Mutating a minibinder against a bacterial acylphosphatase

The binder covered a patch of bacterial acylphosphatase where two neighboring loops, bearing exposed phenylalanine, proline and leucine side chains, lay beside a glutamate-rich helix. All structures and binding effects here were model predictions, and experiments might show something different.

The target sequence was: MKQVRVTISGAVQGVFFRAFAQEEAEKLRITGWARNEPSGDVTVVAQGGEAFLKKYIKKLEQGPPLSRVDFVSVTWETPTTETFDHFEVVRE

The starting binder, 85 residues long, was: RRRRRRRSPRRLLEEDEDDLSAYAKYRMMKALEEAAKSKKGLSDSETIILRILIAIAKTTDDQRVKRQVIRAMYELYVRLRRRQQ

Predicted complex (target, then binder):
């Protein structure tokens, strides 16, 4: 079990990025959450198998159809005692 | 008479009820993109229009413009769905 924090920058809000992130996570058995940031970025925290997380990060770099992803920052985090049982879209 | 009123997180959740349909709109966009790639279900002119709409959404931070793009894509989606029936 690995965890990654991903910050996605670009034209990524108002384009259903969080719904895309949730759908792709569910396909790869990844749990966690996605949140819009006041900066205009999207933050994703994801837990799952390392190989699946690497595939997931590639999907986030692509983004949904209306997005333009300019930059993706990936931080691999030390496994925590907190585990997620599903992938949640965090609403504002 | 209810008295809650203002600054309720519930007002944001009510507006998020339209966001509960956000997944359907995301699925609509995927269906349109797939139809354009396969050249099945959309005309050549509709495919060009879709590509222009996508380019506009990718290049703007104006959420009003993005909403207008999404509305126009919905019109294309209605045409696509009628042809697939």
């Amino acid at each position: 079990m690995k965890q990654v924090r991903v910050t996605i920058s670009g034209a990524v809000q108002g384009v259903f990025f969080r719904a895309f992130a949730q759908e792709e996570a569910e396909k790869l058995r990844i749990t966690g959450w996605a949140r819009n940031e006041p900066s205009g970025d999207v933050t994703v925290v994801a837990q799952g198998g390392e190989a699946f997380l690497k595939k997931y990060i590639k999907k986030l770099e692509q983004g949904p159809p209306l997005s333009r992803v300019d930059f993706v920052s990936v931080t691999w985090e030390t496994p925590t005692t907190e585990t997620f049982d599903h992938f949640e879209v965090v609403r504002e | 008479r209810r008295r809650r009123r203002r600054r309720s997180p519930r007002r944001l959740l009510e507006e998020d009820e339209d966001d509960l349909s956000a997944y359907a709109k995301y699925r609509m966009m995927k269906a349109l993109e797939e139809a354009a790639k396969s050249k099945k279900g959309l005309s050549d002119s509709e495919t060009i229009i879709l590509r222009i709409l996508i380019a506009i959404a990718k290049t703007t931070d104006d959420q009003r413009v993005k909403r207008q793009v999404i509305r126009a894509m919905y019109e294309l989606y209605v045409r696509l769905r009628r042809r697939q029936q």

Each mutant was built from the parent sequence, meaning the best design up to that point, and compared with it. Mutations always refer to the binder, and target residues are labeled as such.

The first mutant was L20Y/M29N. Loop residue L20 had no stable contact, while M29, on helix 1, lay against target F16 and L66. Computed binding fell sharply, and no reliable bound arrangement emerged. Polar asparagine probably suited those hydrophobic partners poorly, although L20Y may have contributed.

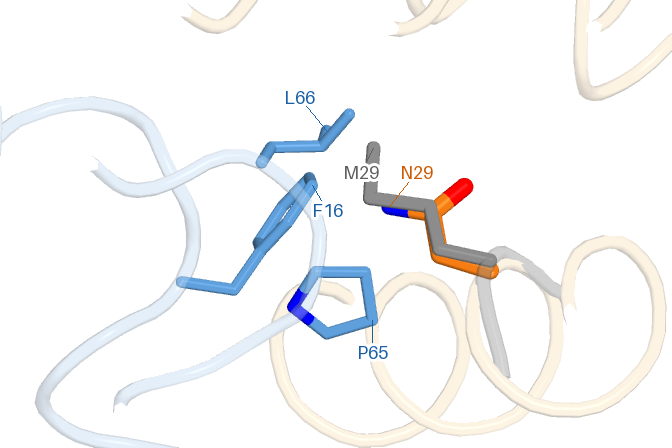
M29N near target F16, P65 and L66, with old side chains gray, new ones orange and target residues blue throughout the close-ups. The close-ups each come from a single predicted structure, whose polar contacts are dashed; a bond that most other predictions lack is treated as absent in the text.

In Y26V/Q63Y, the helix 1 tyrosine had spanned target A19, F20, E23 and P64, while Q63, on helix 3, had only grazed target Q13 and G14. Predicted binding was much weaker. The binder could not be placed confidently, perhaps because valine was too short to cover the tyrosine's footprint.

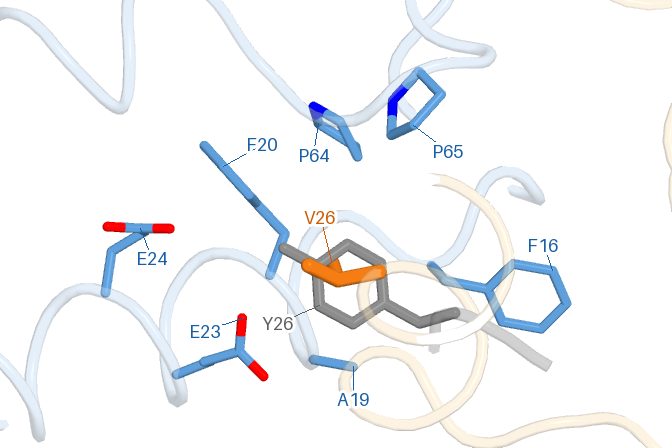
Y26V, overlaid on the parent's pose, with target residues including A19, F20, E23 and P64.

L12E/M73I changed a loop leucine without lasting contacts and a helix 3 methionine resting on target L66. Computed binding dropped steeply, leaving no dependable pose. Branched isoleucine may have lacked methionine's flexible reach, but the added charge could also have mattered.

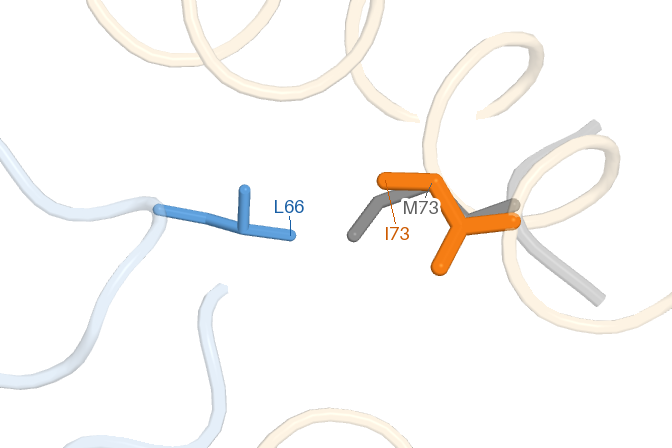
M73I beside target L66.

K30L/K37R altered helix 1. K30 had formed a salt bridge with target E23 but sat near the like charge of target K27; K37 had no steady partner. Predicted binding was stronger, and this became the parent sequence. The binder shifted, with L30 and M29 now against target P65 and Y26 reaching target F16. R37 remained unengaged, so trading charge repulsion for nonpolar packing at position 30 seemed the likelier cause.

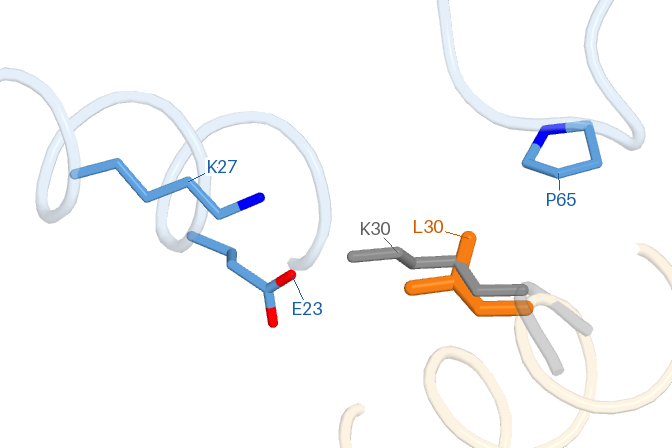
K30L with target E23, K27 and P65.

Next came D18S/Y23R. Loop residue D18 had brushed target R91, and Y23, on helix 1, had hydrogen-bonded to target E23. Computed binding went up greatly, and both mutations were carried forward. R23 packed along target Q22 and E23, hydrogen-bonding to Q22 and forming a salt bridge with target E26, while S18 made no steady contact. A long, positive side chain plausibly complemented this acidic helix.

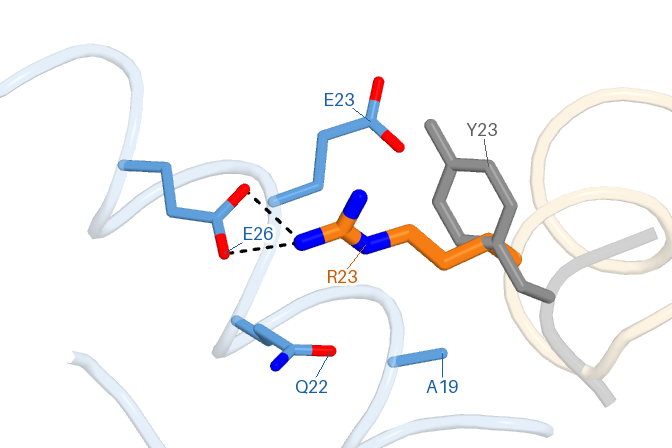
Y23R with target A19, Q22, E23 and E26.

In M29I/K58R, M29 had touched target F16, P65 and L66. K58, on helix 2, had lain along target L66, S67 and R68, with a backbone hydrogen bond to R68. Predicted binding strengthened, making this the parent sequence. I29 kept the same partners, while R58 added hydrogen bonds to the backbone of target P65 and S67. Arginine's multiple donors probably suited that loop's carbonyls, though neither mutation was tested alone.

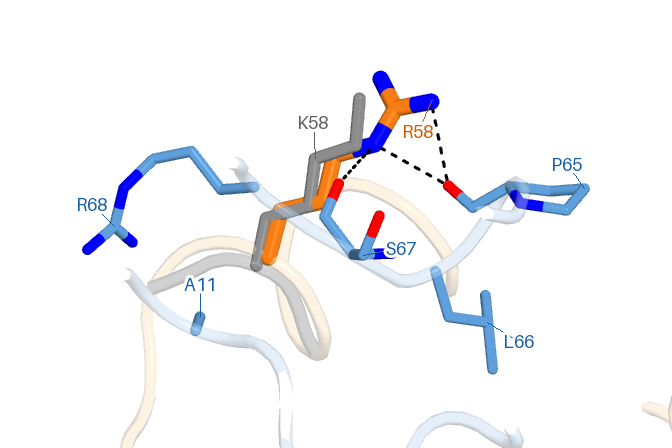
K58R with target P65, L66, S67 and R68.

K66R/M73Q changed helix 3, where K66 had hydrogen-bonded to the backbone of target Q13 and packed against target G14 and V15, and M73 had met target L66. Computed binding went far down. Both replacements only skimmed the target, suggesting that arginine fitted the lysine's niche badly, that glutamine was too polar for leucine, or both.

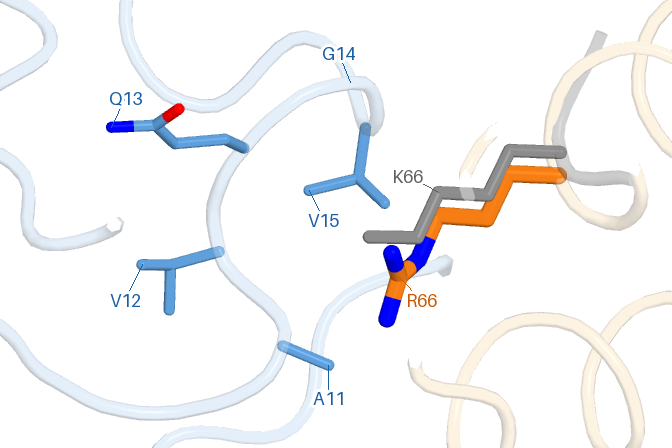
K66R beside the target loop from A11 to V15.

A22F/K25T replaced two helix 1 residues flanking target F16. Predicted binding was weaker. T25 still touched F16, and F22 spread further, onto target R18, A19, V89 and R91, but Y26 lost target P64. The bulky ring may have nudged the helix aside; more contacts did not guarantee a better prediction.

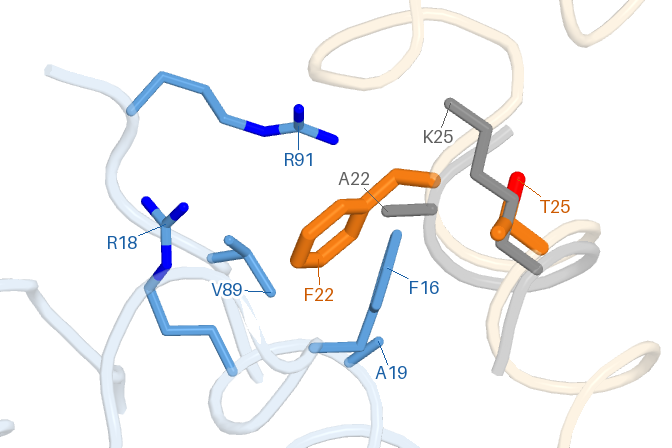
A22F/K25T with target F16, R18, A19, V89 and R91.

L20P/E33V paired the unengaged loop leucine with a helix 1 glutamate resting on target P65. Computed binding held about level, so the parent sequence stayed. P20 had no steady partner and V33 still met P65, suggesting that this contact needed no charge.

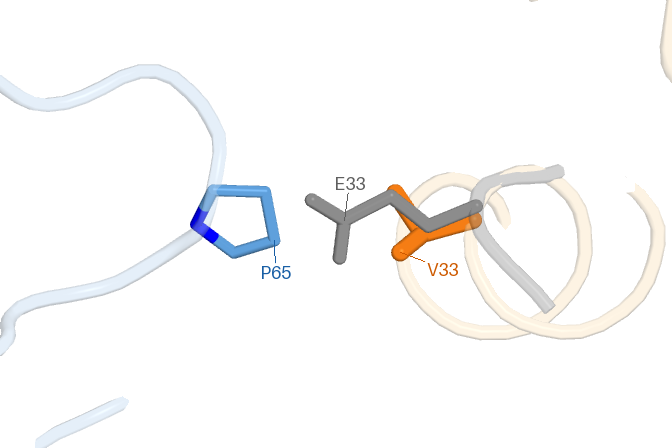
E33V beside target P65.

In D19A/A57S, loop residue D19 had lacked stable contacts, and A57, on helix 2, had touched target L66. Predicted binding was essentially unchanged, and neither mutation was kept. S57 added a hydrogen bond to that leucine's backbone, but K66 lost its bond to target Q13, possibly canceling any benefit.

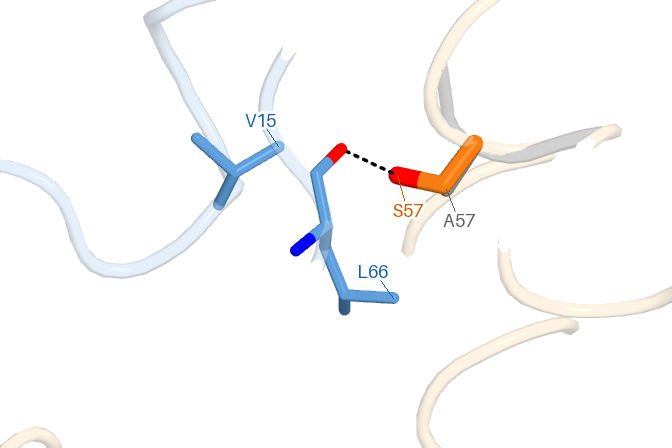
A57S with target V15 and L66.

R23I/Y26N removed the arginine bridging target E23 and E26 and the tyrosine then covering target F16, F20, E23 and P64. The loss in computed binding was large. I23 made only glancing contact, and N26 touched target F16 and P65, hydrogen-bonding to the F16 backbone. That bond apparently could not replace the salt bridges and broad aromatic packing.

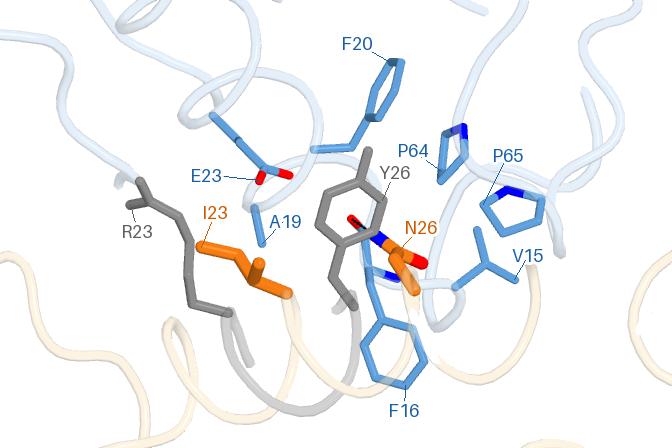
R23I/Y26N with target residues including F16, F20, E23 and P64.

T59D/I70V changed a helix 2 threonine at the fringe of target R68 and a helix 3 isoleucine against target F16. Predicted binding hardly moved, and the parent sequence stood. D59 remained peripheral despite its complementary charge, and V70 retained F16, so a slightly smaller hydrophobic residue seemed sufficient.

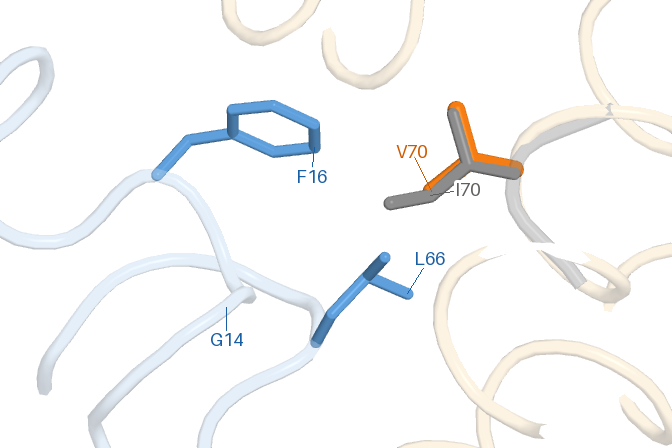
I70V with target G14, F16 and L66.

E33F/A57R enlarged the residues touching target P65 and L66, respectively. Computed binding went down heavily. Both kept their partners, and R57 hydrogen-bonded to the backbone of target G14, but the binder moved: L30 left target P65, and R58 and K66 lost bonds to target R68 and Q13. Crowding was a likely cause.

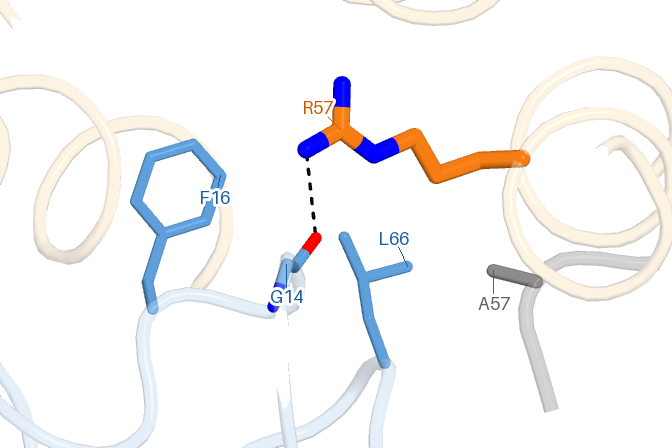
A57R with target G14, F16 and L66.

A22V/Y26L changed the alanine beside target F16 and the tyrosine extending to target P64. Predicted binding weakened. V22 kept F16, while L26 touched target F16, A19 and F20 but missed E23 and P64. As with valine and asparagine at position 26, insufficient reach offered a plausible explanation.

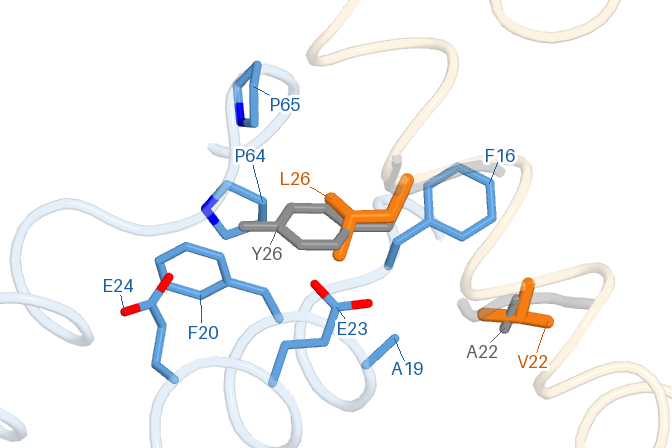
A22V/Y26L with target residues including F16, A19, F20, E23 and P64.

In E33M/K66N, E33 had rested on target P65 and K66 on the target loop from Q13 to V15. Predicted binding was far weaker. M33 kept P65, but N66 had no stable contact and the binder shifted. Asparagine was probably too short; given the arginine mutant as well, lysine's particular shape seemed to matter.

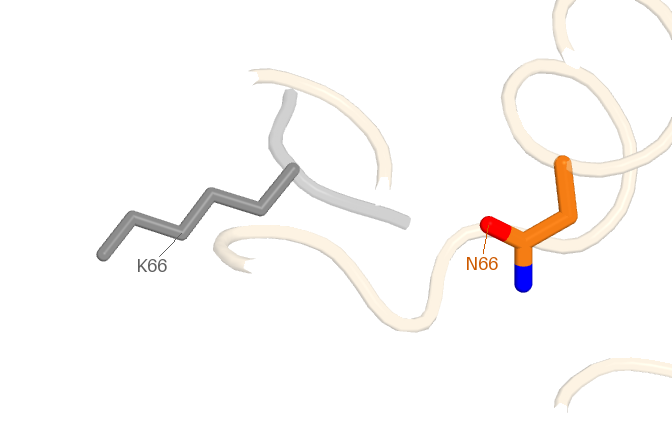
K66N, with the old binder overlaid on the new pose and no target residue near enough to draw.

E33R/R58N replaced the glutamate on target P65 and the arginine running along target P65 to R68. Computed binding went down. R33 kept P65, and N58 hydrogen-bonded along that loop's backbone but no longer packed against target L66. Losing this nonpolar contact may have hurt, as may the charge reversal at position 33.

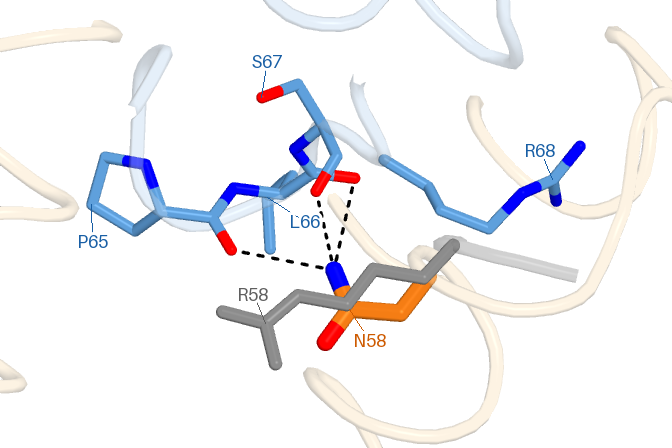
R58N with target P65, L66, S67 and R68.

I29Y/I70M changed the isoleucines touching target F16, of which I29 also met target P65 and L66. Predicted binding was drastically weaker, with no trustworthy pose. Tyrosine may have overfilled a space suited to isoleucine or methionine, though I70M could share the blame.

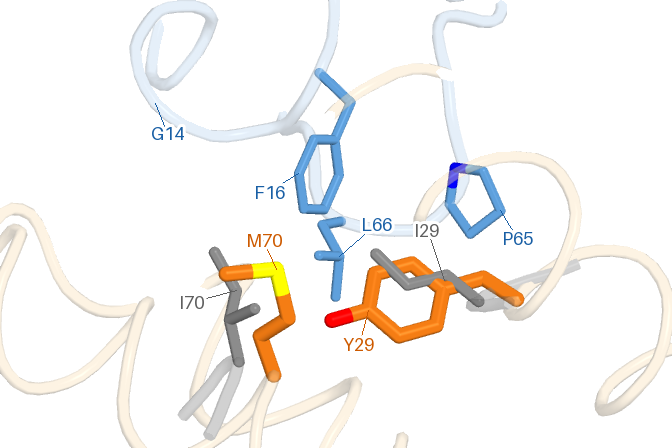
I29Y/I70M with target G14, F16, P65 and L66.

The best design therefore carried D18S/Y23R/M29I/K30L/K37R/K58R. Its predicted binding was much stronger than the starting binder's, and its interface was modeled with confidence.

Its sequence was: RRRRRRRSPRRLLEEDESDLSARAKYRMILALEEAARSKKGLSDSETIILRILIAIARTTDDQRVKRQVIRAMYELYVRLRRRQQ

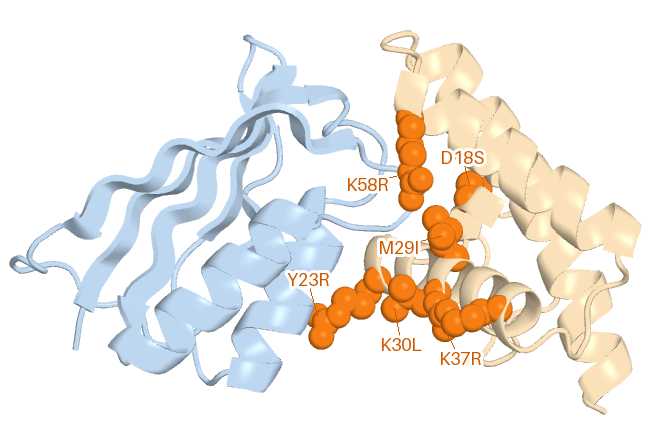
The final complex, with the target pale blue, the binder pale orange and side chains that differ from the start as orange spheres.

Because mutations came in pairs, preferences at single positions remained inferences. The predictions favored a hydrophobic cover over target F16, P65 and L66, supplied by binder I29, L30, I54 and M73, with isoleucine or valine at 70. They favored tyrosine at binder position 26, reaching from target F20 to P64, and small residues at 22 and 57. Around this core, they favored binder R23 facing target E23 and E26, with R27 also pairing with E23, and the long side chains of binder R58 and K66 bonding to the backbones of the two target loops.

The predictions argued against shortening binder residues 23, 26, 58 or 66, placing polar residues at 29 or 73, and adding bulk at 22, 29 or 57. They also preferred a nonpolar residue at binder position 30 to a positive charge beside target K27.